A phenylalanine on a β-strand marks this site on the Ecp2 effector domain-containing protein from sordariomyceta, with a proline-rich loop to one side and a helix near the C-terminus to the other. The binder is a 63-residue, three-helix miniprotein. All structures and effects here are computed, by comparing predicted complexes, and none is measured.

The target sequence is MQFWALLTAVMATVVSAFPLEAAEDTGVTFYEHVNFAGYHYTIPSINRCWPMPQTISQKVSSVRFSRSGVSCAVFRNRSCLPPVLYAGIRETIRDLHLIGIGDEVGSVFCSGINRDDALNEEWLDGWL

The starting binder is MLEEKFKKAERLKENFLKNYPKSENRERVKEIFEYIKESLEKGDEKSFEQYFEFLKLLVFPQQ

Modelled complex:
């Protein structure tokens, strides 16, 4: 009885505190070709590293943002390890070759940072 | 100019490690800060700015 009750309490706490049954739509989608063509991949979540699927790894040529308030850094390796290819991608780019990283992306890390520079600076100063 | 940003990066790293001891990003924050320091020492302003942007992504609270 008590042993089973302890296991149930742990599971109930996790479920009741935060429903993580499905990945939310992050609104960030990477495409094989320019202008959002070819195979595509929407990252499952923010605040962690996502490798590109093998089908588009190092072929990514465009990215679409269908929501605001997200910023991404991209890497050639699959583990979001330095060196950074580009950080601060915050909006739709129809052709990643225009910023010199076309066919280079192997992984991505995105965060919910606000695009408003004033909010970013005030948040950082208040938090520090 | 970069020295002022470096001081901010140092504060961001220190405050993050103090305030979020269980974050998955702890090791990555420490690693990226070392790249920021290396970029400053080499005078590599482009790399410095790119790593600083990534550091901000890592430390931004997601609560």
């Amino acid at each position: 009885m008590q042993f089973w009750a302890l296991l149930t309490a742990v599971m109930a706490t996790v479920v009741s505190a935060f429903p993580l049954e499905a990945a939310e739509d992050t609104g960030v989608t990477f495409y094989e070709h320019v202008n959002f063509a070819g195979y595509h991949y929407t990252i499952p979540s923010i605040n962690r590293c996502w490798p590109m699927p093998q089908t588009i790894s190092q072929k990514v040529s465009s990215v679409r943002f269908s929501r605001s308030g997200v910023s991404c850094a991209v890497f050639r390796n699959r583990s979001c390890l330095p060196p950074v290819l580009y950080a601060g991608i915050r909006e739709t780019i129809r052709d990643l070759h225009l910023i010199g990283i076309g066919d280079e992306v192997g992984s991505v890390f995105c965060s919910g940072i606000n695009r408003d520079d004033a909010l970013n600076e005030e948040w950082l100063d208040g938090w520090l | 100019m970069l020295e002022e940003k470096f001081k901010k990066a140092e504060r961001l790293k220190e405050n993050f490690l103090k305030n979020y001891p269980k974050s998955e990003n702890r090791e990555r924050v420490k690693e990226i800060f070392e790249y920021i320091k290396e970029s400053l020492e080499k005078g590599d302003e482009k790399s410095f700015e790119q790593y600083f942007e990534f550091l901000k992504l890592l430390v931004f609270p997601q609560q």

That phenylalanine is the target's Phe109. The binder lays helix 3 across it and the neighbouring strands, while helix 2 meets the loop around the target's Pro82 and helix 1 reaches its Trp127 and Leu128. Each trial makes replacements in the best binder so far, the template, and is compared with it.

The first trial combines M1S+F60N, and predicted affinity is higher. Neither residue at the binder's N-terminus keeps steady contact with the target. In helix 3, Phe60 lies against the target's Gly112, Ile113 and Trp123, whereas Asn60 hydrogen-bonds to Ser111 and the backbone of Gly112. A small polar group plausibly suits this strand edge, but the two replacements arrive together, so neither can take the credit. Both enter the template.

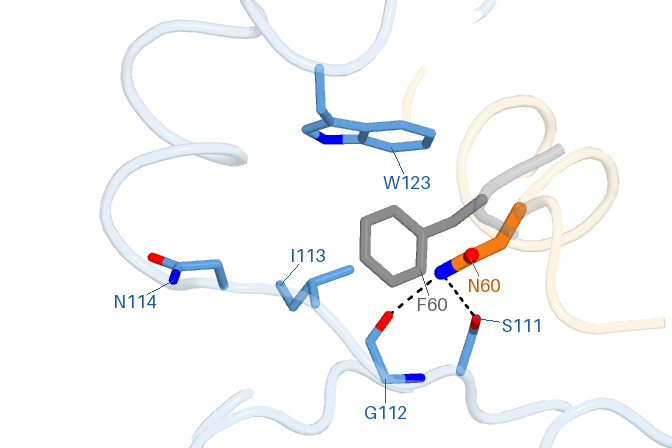
F60N beside the target's Ser111, Gly112 and Trp123, with the old side chain in gray, the new one in orange and target residues in blue. Throughout, dashed lines are the polar contacts of just the one model drawn; the text goes by what most predictions agree on, which may be fewer bonds.

With L58Q, predicted affinity is far lower. Leu58, in the binder's helix 3, rests on the target's Phe109, and with glutamine there the complex has no reliable arrangement. Presumably the amide gives up water without finding a hydrogen-bonding partner on the aromatic ring. Leucine stays.

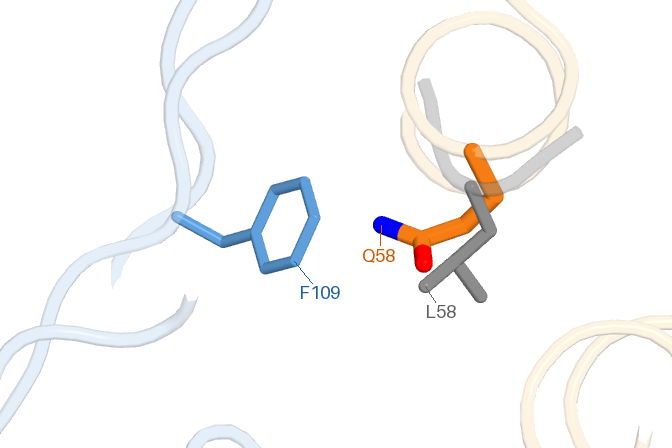
L58Q and the target's Phe109.

Next door, L57R is expected to hurt. The binder's Leu57 covers the target's Ser71, Cys72, Ala73, Phe109 and Ser111. Arginine keeps only Ser111 and brings its positive charge close to the target's Arg90, which loses its salt bridge to the binder's Glu53. Lost nonpolar packing and charge repulsion probably both contribute, and the replacement is dropped.

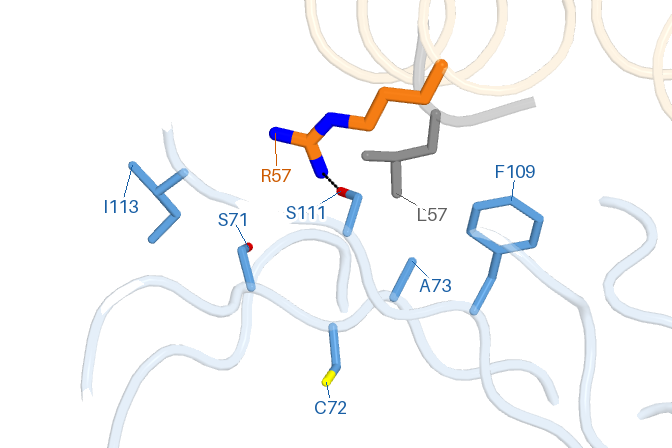
L57R among the target's Ser71, Cys72, Ala73, Phe109 and Ser111.

Y51W lowers predicted affinity sharply. Tyr51, earlier in the binder's helix 3, leans on the target's Val84, but the tryptophan variant cannot be placed on the target with confidence. The broader indole may not fit beside this loop, although without a dependable structure that is a guess. The template keeps tyrosine.

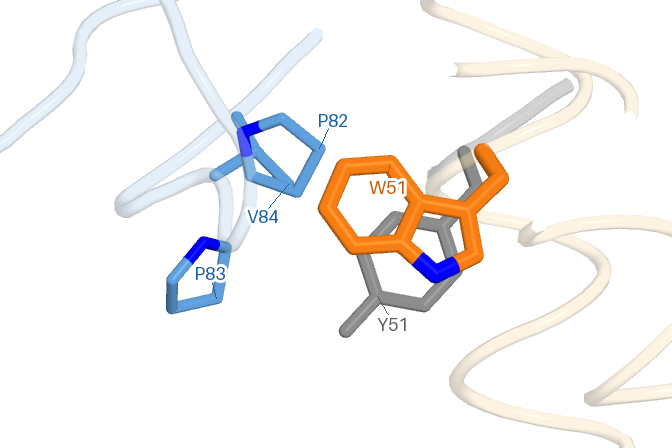
Y51W beside the target's Pro82, Pro83 and Val84.

N60S leaves predicted affinity about where it was. The binder's Ser60 gives up the hydrogen bonds that asparagine makes to the target's Ser111 and Gly112, and touches Trp123 instead. Those bonds therefore seem dispensable, or at least easy to compensate for. With nothing gained, Asn60 remains.

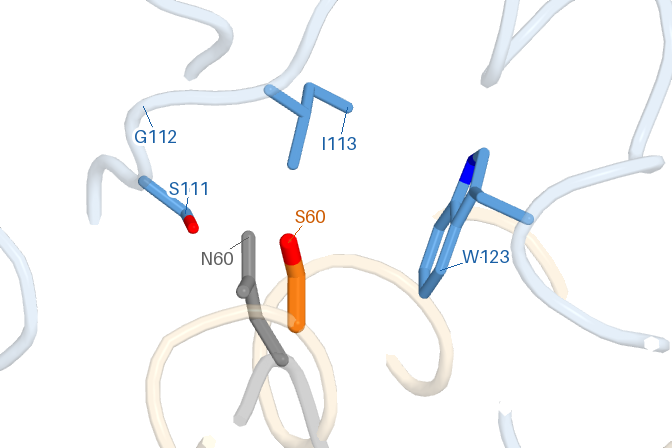
N60S near the target's Ser111, Gly112 and Trp123.

At the same position, N60D is expected to hurt. Aspartate also trades those hydrogen bonds for contact with the target's Trp123, and the binder's Asn15 gains a bond to the backbone of the target's Trp127. Since serine makes the same trade harmlessly, charge is the likelier problem: a carboxylate is costly to shield from water, and the target's nearby helix is already acidic. The template is unchanged.

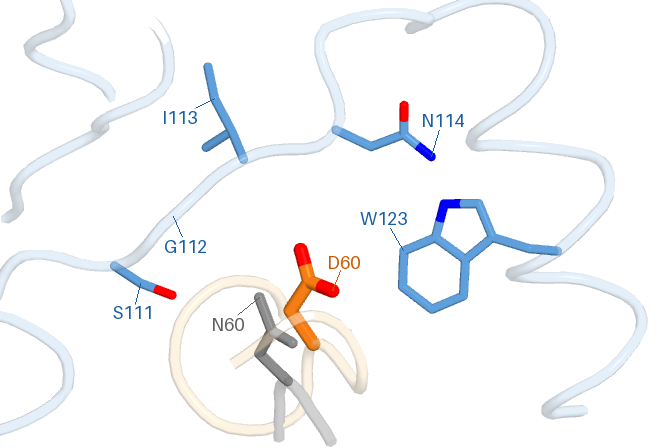
N60D with the target's Ser111, Gly112, Asn114 and Trp123.

For R28W, in helix 2, predicted affinity is much lower. The binder's Arg28 hydrogen-bonds to the backbone of the target's Ser79 and lies along Cys80. With tryptophan, no convincing binding mode emerges. A long, flexible donor can probably reach this loop's backbone in a way that a rigid ring cannot, and arginine is retained.

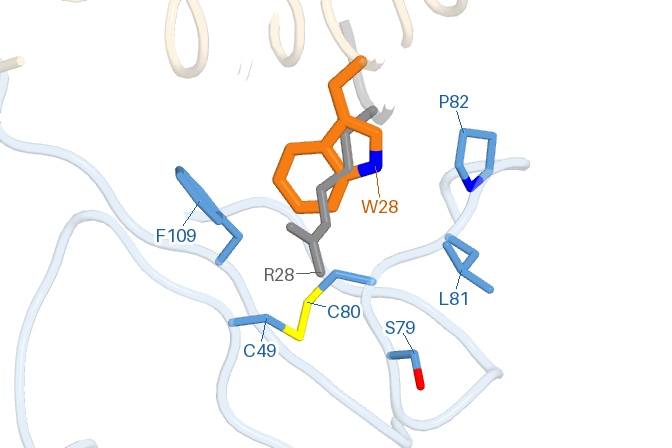
R28W by the target's Cys49, Ser79, Cys80 and Pro82.

F54R is expected to hurt badly. Phe54, in the middle of the binder's helix 3, sits on a hydrophobic patch formed by the target's Ala73, Phe75, Val84 and Phe109. The arginine variant has no trustworthy docked position, as one might expect from pushing a charge onto so nonpolar a surface. It is set aside.

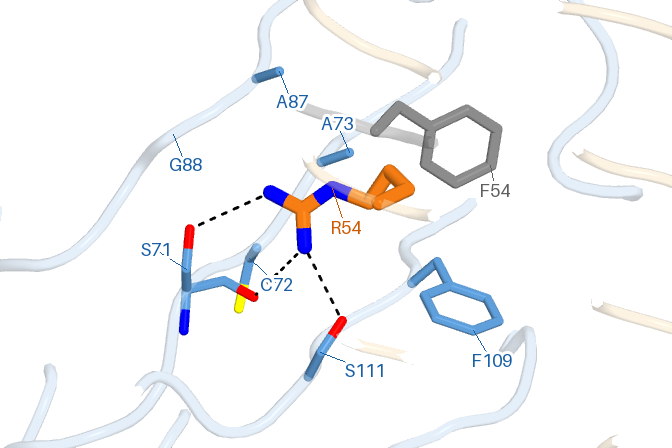
F54R with the target's Ala73, Ala87, Phe109 and Ser111.

Predicted affinity is lower with E24Q. Glu24, in the binder's loop before helix 2, forms a salt bridge with the target's Arg48, while glutamine hydrogen-bonds to the backbone of Asn47 instead. The binder's Asn25 also leaves the target's Phe109, and its Arg28 lets go of Ser79 and Cys80. The negative charge may help position this whole stretch, and Glu24 stays.

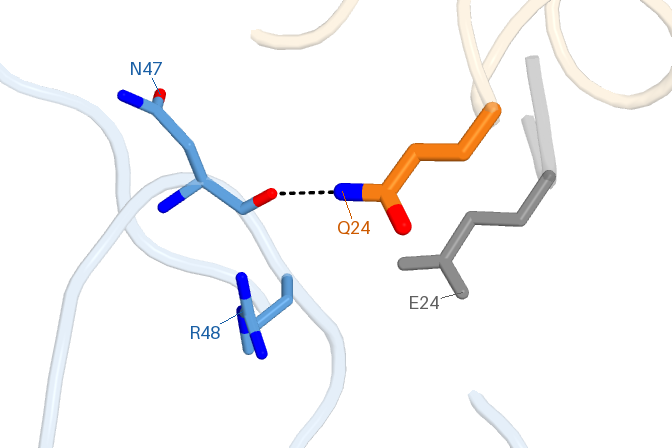
E24Q next to the target's Asn47 and Arg48.

P61A is expected to help. Pro61, at the end of the binder's helix 3, only grazes the target's Trp123, whereas Ala61 settles against Asn47 and Phe109. Alanine restores a backbone NH and favors helix, which may let this end seat differently. The binder's Tyr51 and Val59 gain contact with the target's Pro83 and Trp127, respectively, though some contacts lapse, including the Glu24 salt bridge. Ala61 joins the template.

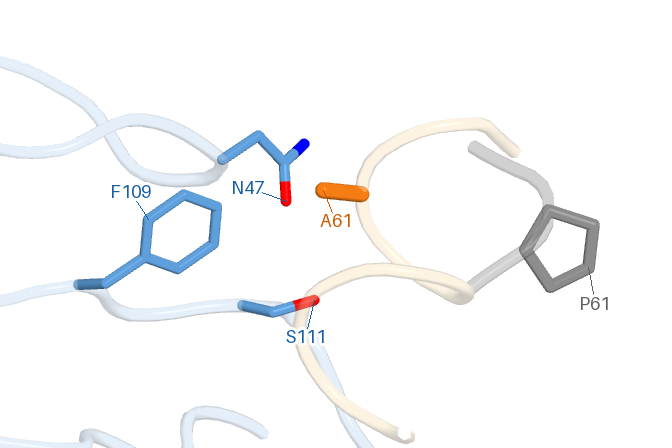
P61A near the target's Asn47, Phe109 and Ser111, with the old binder laid onto the new pose.

In helix 1, R11A makes no appreciable difference to predicted affinity. The binder's Arg11 lies against the target's Leu128, while alanine just brushes Trp127. The binder's Lys8 loses its salt bridge to the target's Glu121, and its Leu12 shifts from Leu124 and Trp127 to Trp123. This edge of the interface appears forgiving, and the template stays as it is.

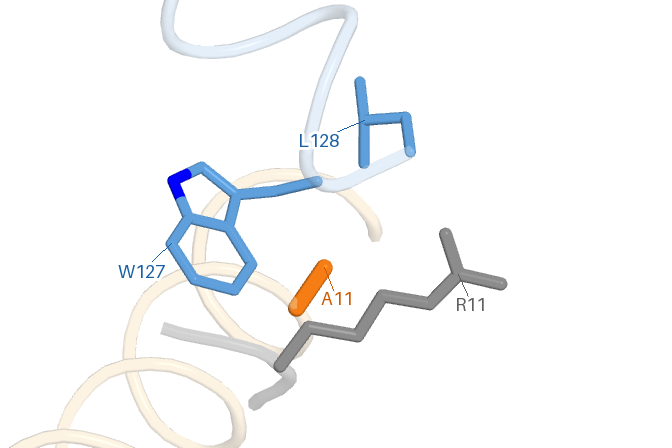
R11A beside the target's Trp127 and Leu128.

Predicted affinity is likewise unmoved by R11K. Lysine meets the target's Leu128 just as arginine does. Together with alanine, this suggests that the binder's position 11 asks little of its side chain, and Arg11 is kept.

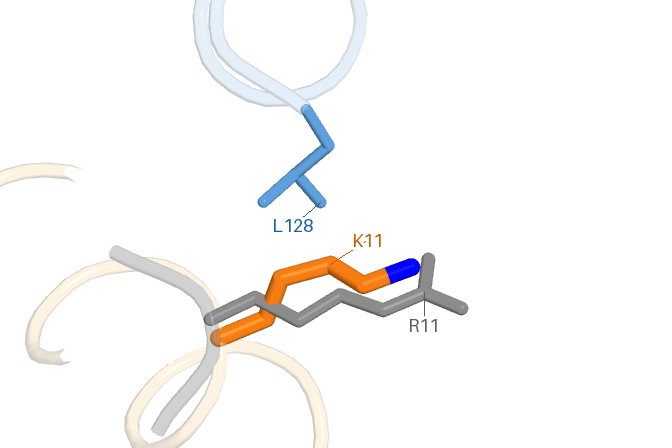
R11K and the target's Leu128.

E4K gives higher predicted affinity. Neither glutamate nor lysine at this position, early in the binder's helix 1, holds a steady target contact here. Elsewhere, the binder's Asn25 returns to the target's Phe109, while its Leu57 loses side-chain contact with Ser111 and its Asn60 loses its hydrogen bonds. The contacts do not explain the gain, although a long-range attraction to the target's acidic C-terminal region is possible. Lys4 is carried forward.

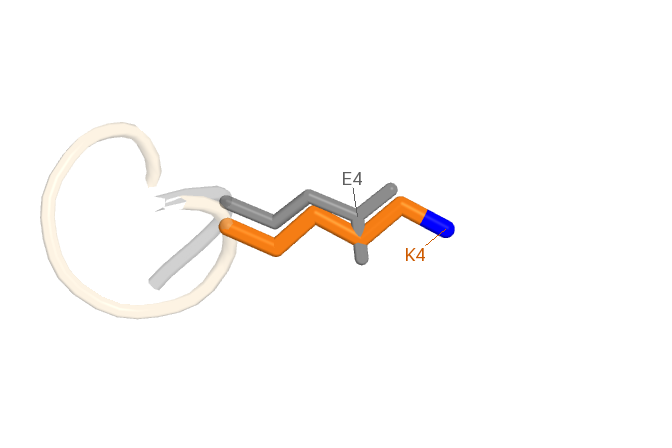
E4K, with no target residue close enough to be drawn.

F54W makes predicted affinity far lower. Tryptophan still reaches the target's Ala73, Phe75 and Phe109, but loses Val84. In helix 2, the binder's Asn25 and Ile32 come away from the target's Phe109 and Pro82, and a new hydrogen bond from its Asn60 to the target's Asp117 does not make up for the losses. The larger ring may prop the two proteins apart, so it is not adopted.

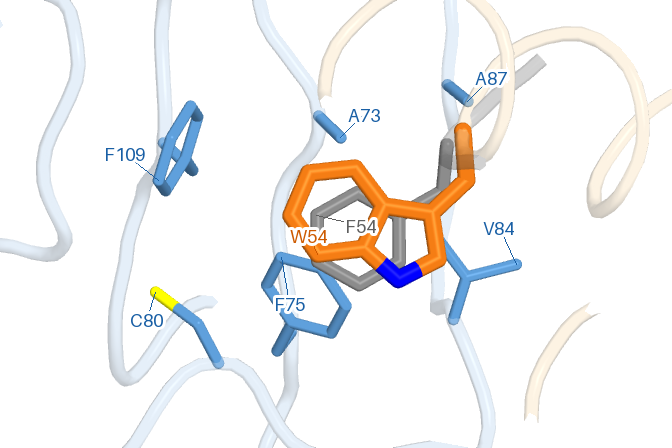
F54W against the target's Ala73, Phe75, Val84 and Phe109.

E24F is also expected to hurt greatly. In this template the binder's Glu24 has only glancing contact with the target's Arg48, and phenylalanine finds no steady partner. The binder's Asn25 again leaves the target's Phe109, and its Leu12 leaves Leu124. Such modest changes hardly account for so large an effect, but both replacements here remove the negative charge, which may matter even without a close salt bridge. Glutamate is retained.

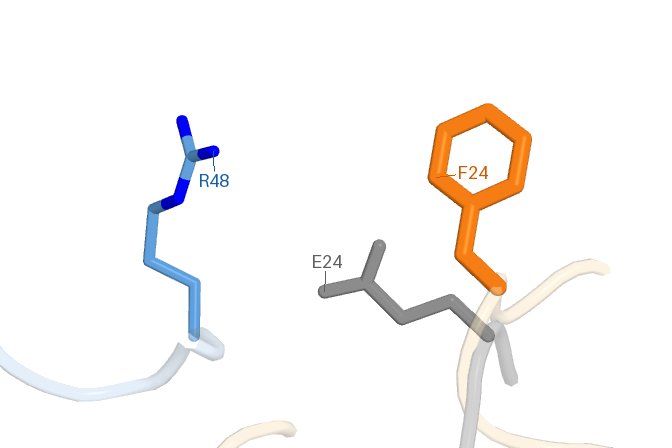
E24F and the target's Arg48.

With F54Q, predicted affinity falls steeply. The binder loses the ring that covers the target's Ala73, Phe75, Val84 and Phe109, and its placement becomes uncertain. Glutamine is neither charged nor oversized, so polarity alone seems enough to upset this patch. The template does not change.

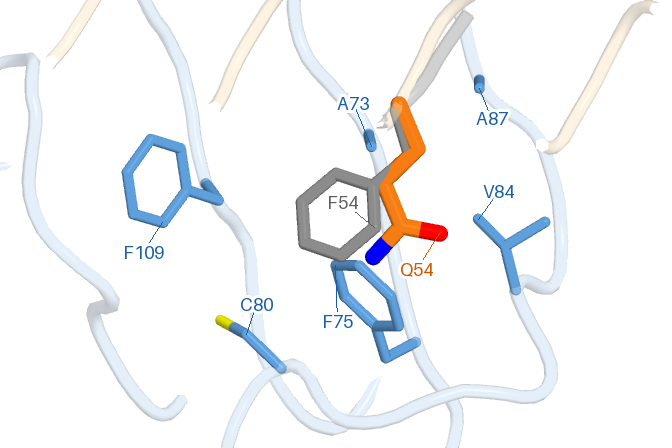
F54Q facing the target's Ala73, Phe75, Val84 and Phe109.

F54V is expected to help. Valine keeps the target's Phe75 and Val84 while giving up Ala73 and Phe109. The binder's Tyr51 gains a hydrogen bond to the backbone of the target's Val84, although its Leu12 loses Leu124. A compact hydrophobic group may let helix 3 sit more snugly, which would fit the poor results with bulky tryptophan and with polar arginine and glutamine. Val54 enters the template.

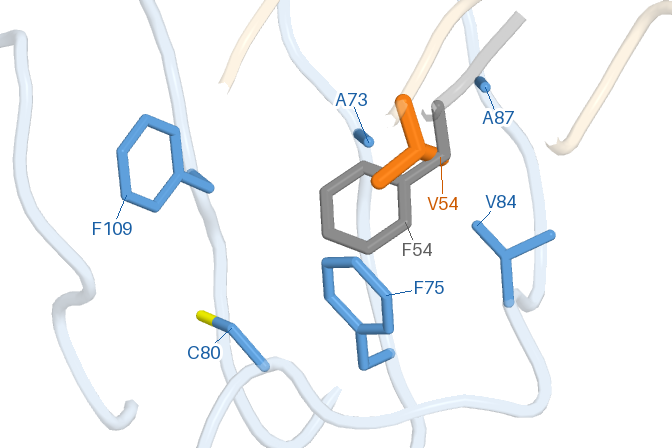
F54V with the target's Ala73, Phe75, Val84 and Phe109.

Predicted affinity drops with Y35D. Tyr35, in the binder's helix 2, spans the target's Pro82 and Pro83, while aspartate reaches only Pro82. Aromatic rings stack well on prolines, and a short charged side chain is probably a poor substitute. Tyrosine stays.

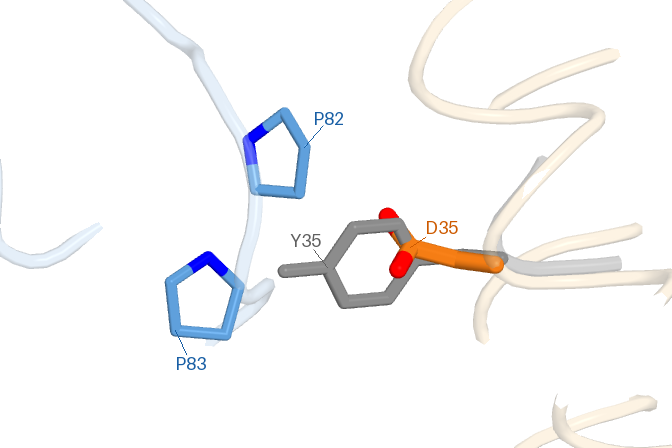
Y35D beside the target's Pro82 and Pro83.

The best design overall carries M1S+E4K+F54V+F60N+P61A, and its predicted affinity is far higher than that of the starting binder. Its interface is modelled with confidence. In this complex the binder's Lys4 does reach the target's Leu128, its Lys56 pairs with Glu121, and its Glu24 again bridges to Arg48.

Its sequence is SLEKKFKKAERLKENFLKNYPKSENRERVKEIFEYIKESLEKGDEKSFEQYFEVLKLLVNAQQ

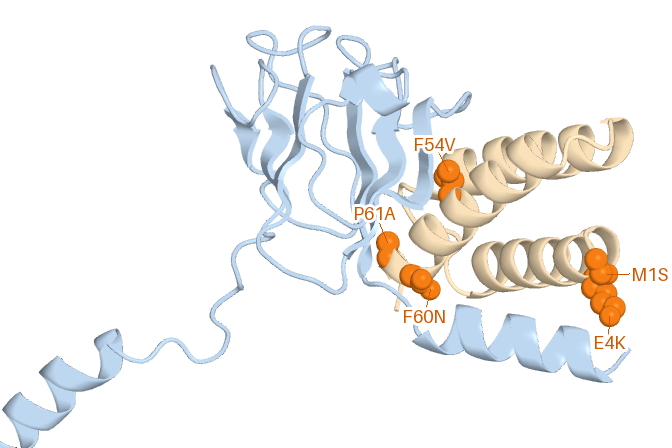
The whole final complex, with the target in pale blue, the binder in pale orange and side chains that differ from the start as orange spheres.

For this target, the predictions favor a nonpolar face on the binder's helix 3, closely matched in size to the surface beneath it. That means valine at 54 against the target's Phe75 and Val84, leucine at 57 over Ser71 to Ala73, and leucine at 58 and alanine at 61 beside Phe109. On the target's proline-rich loop they favor the binder's tyrosines at 35 and 51, with Arg28 bonding to the backbone of Ser79. Around the rim, they prefer glutamate at binder position 24 near the target's Arg48, a small neutral polar residue at 60, and lysine over glutamate at 4, while position 11 is tolerant. They argue against polar or charged side chains at 54, 57 and 58, tryptophan at 28, 51 or 54, aspartate at 35 or 60, and removing the charge at 24.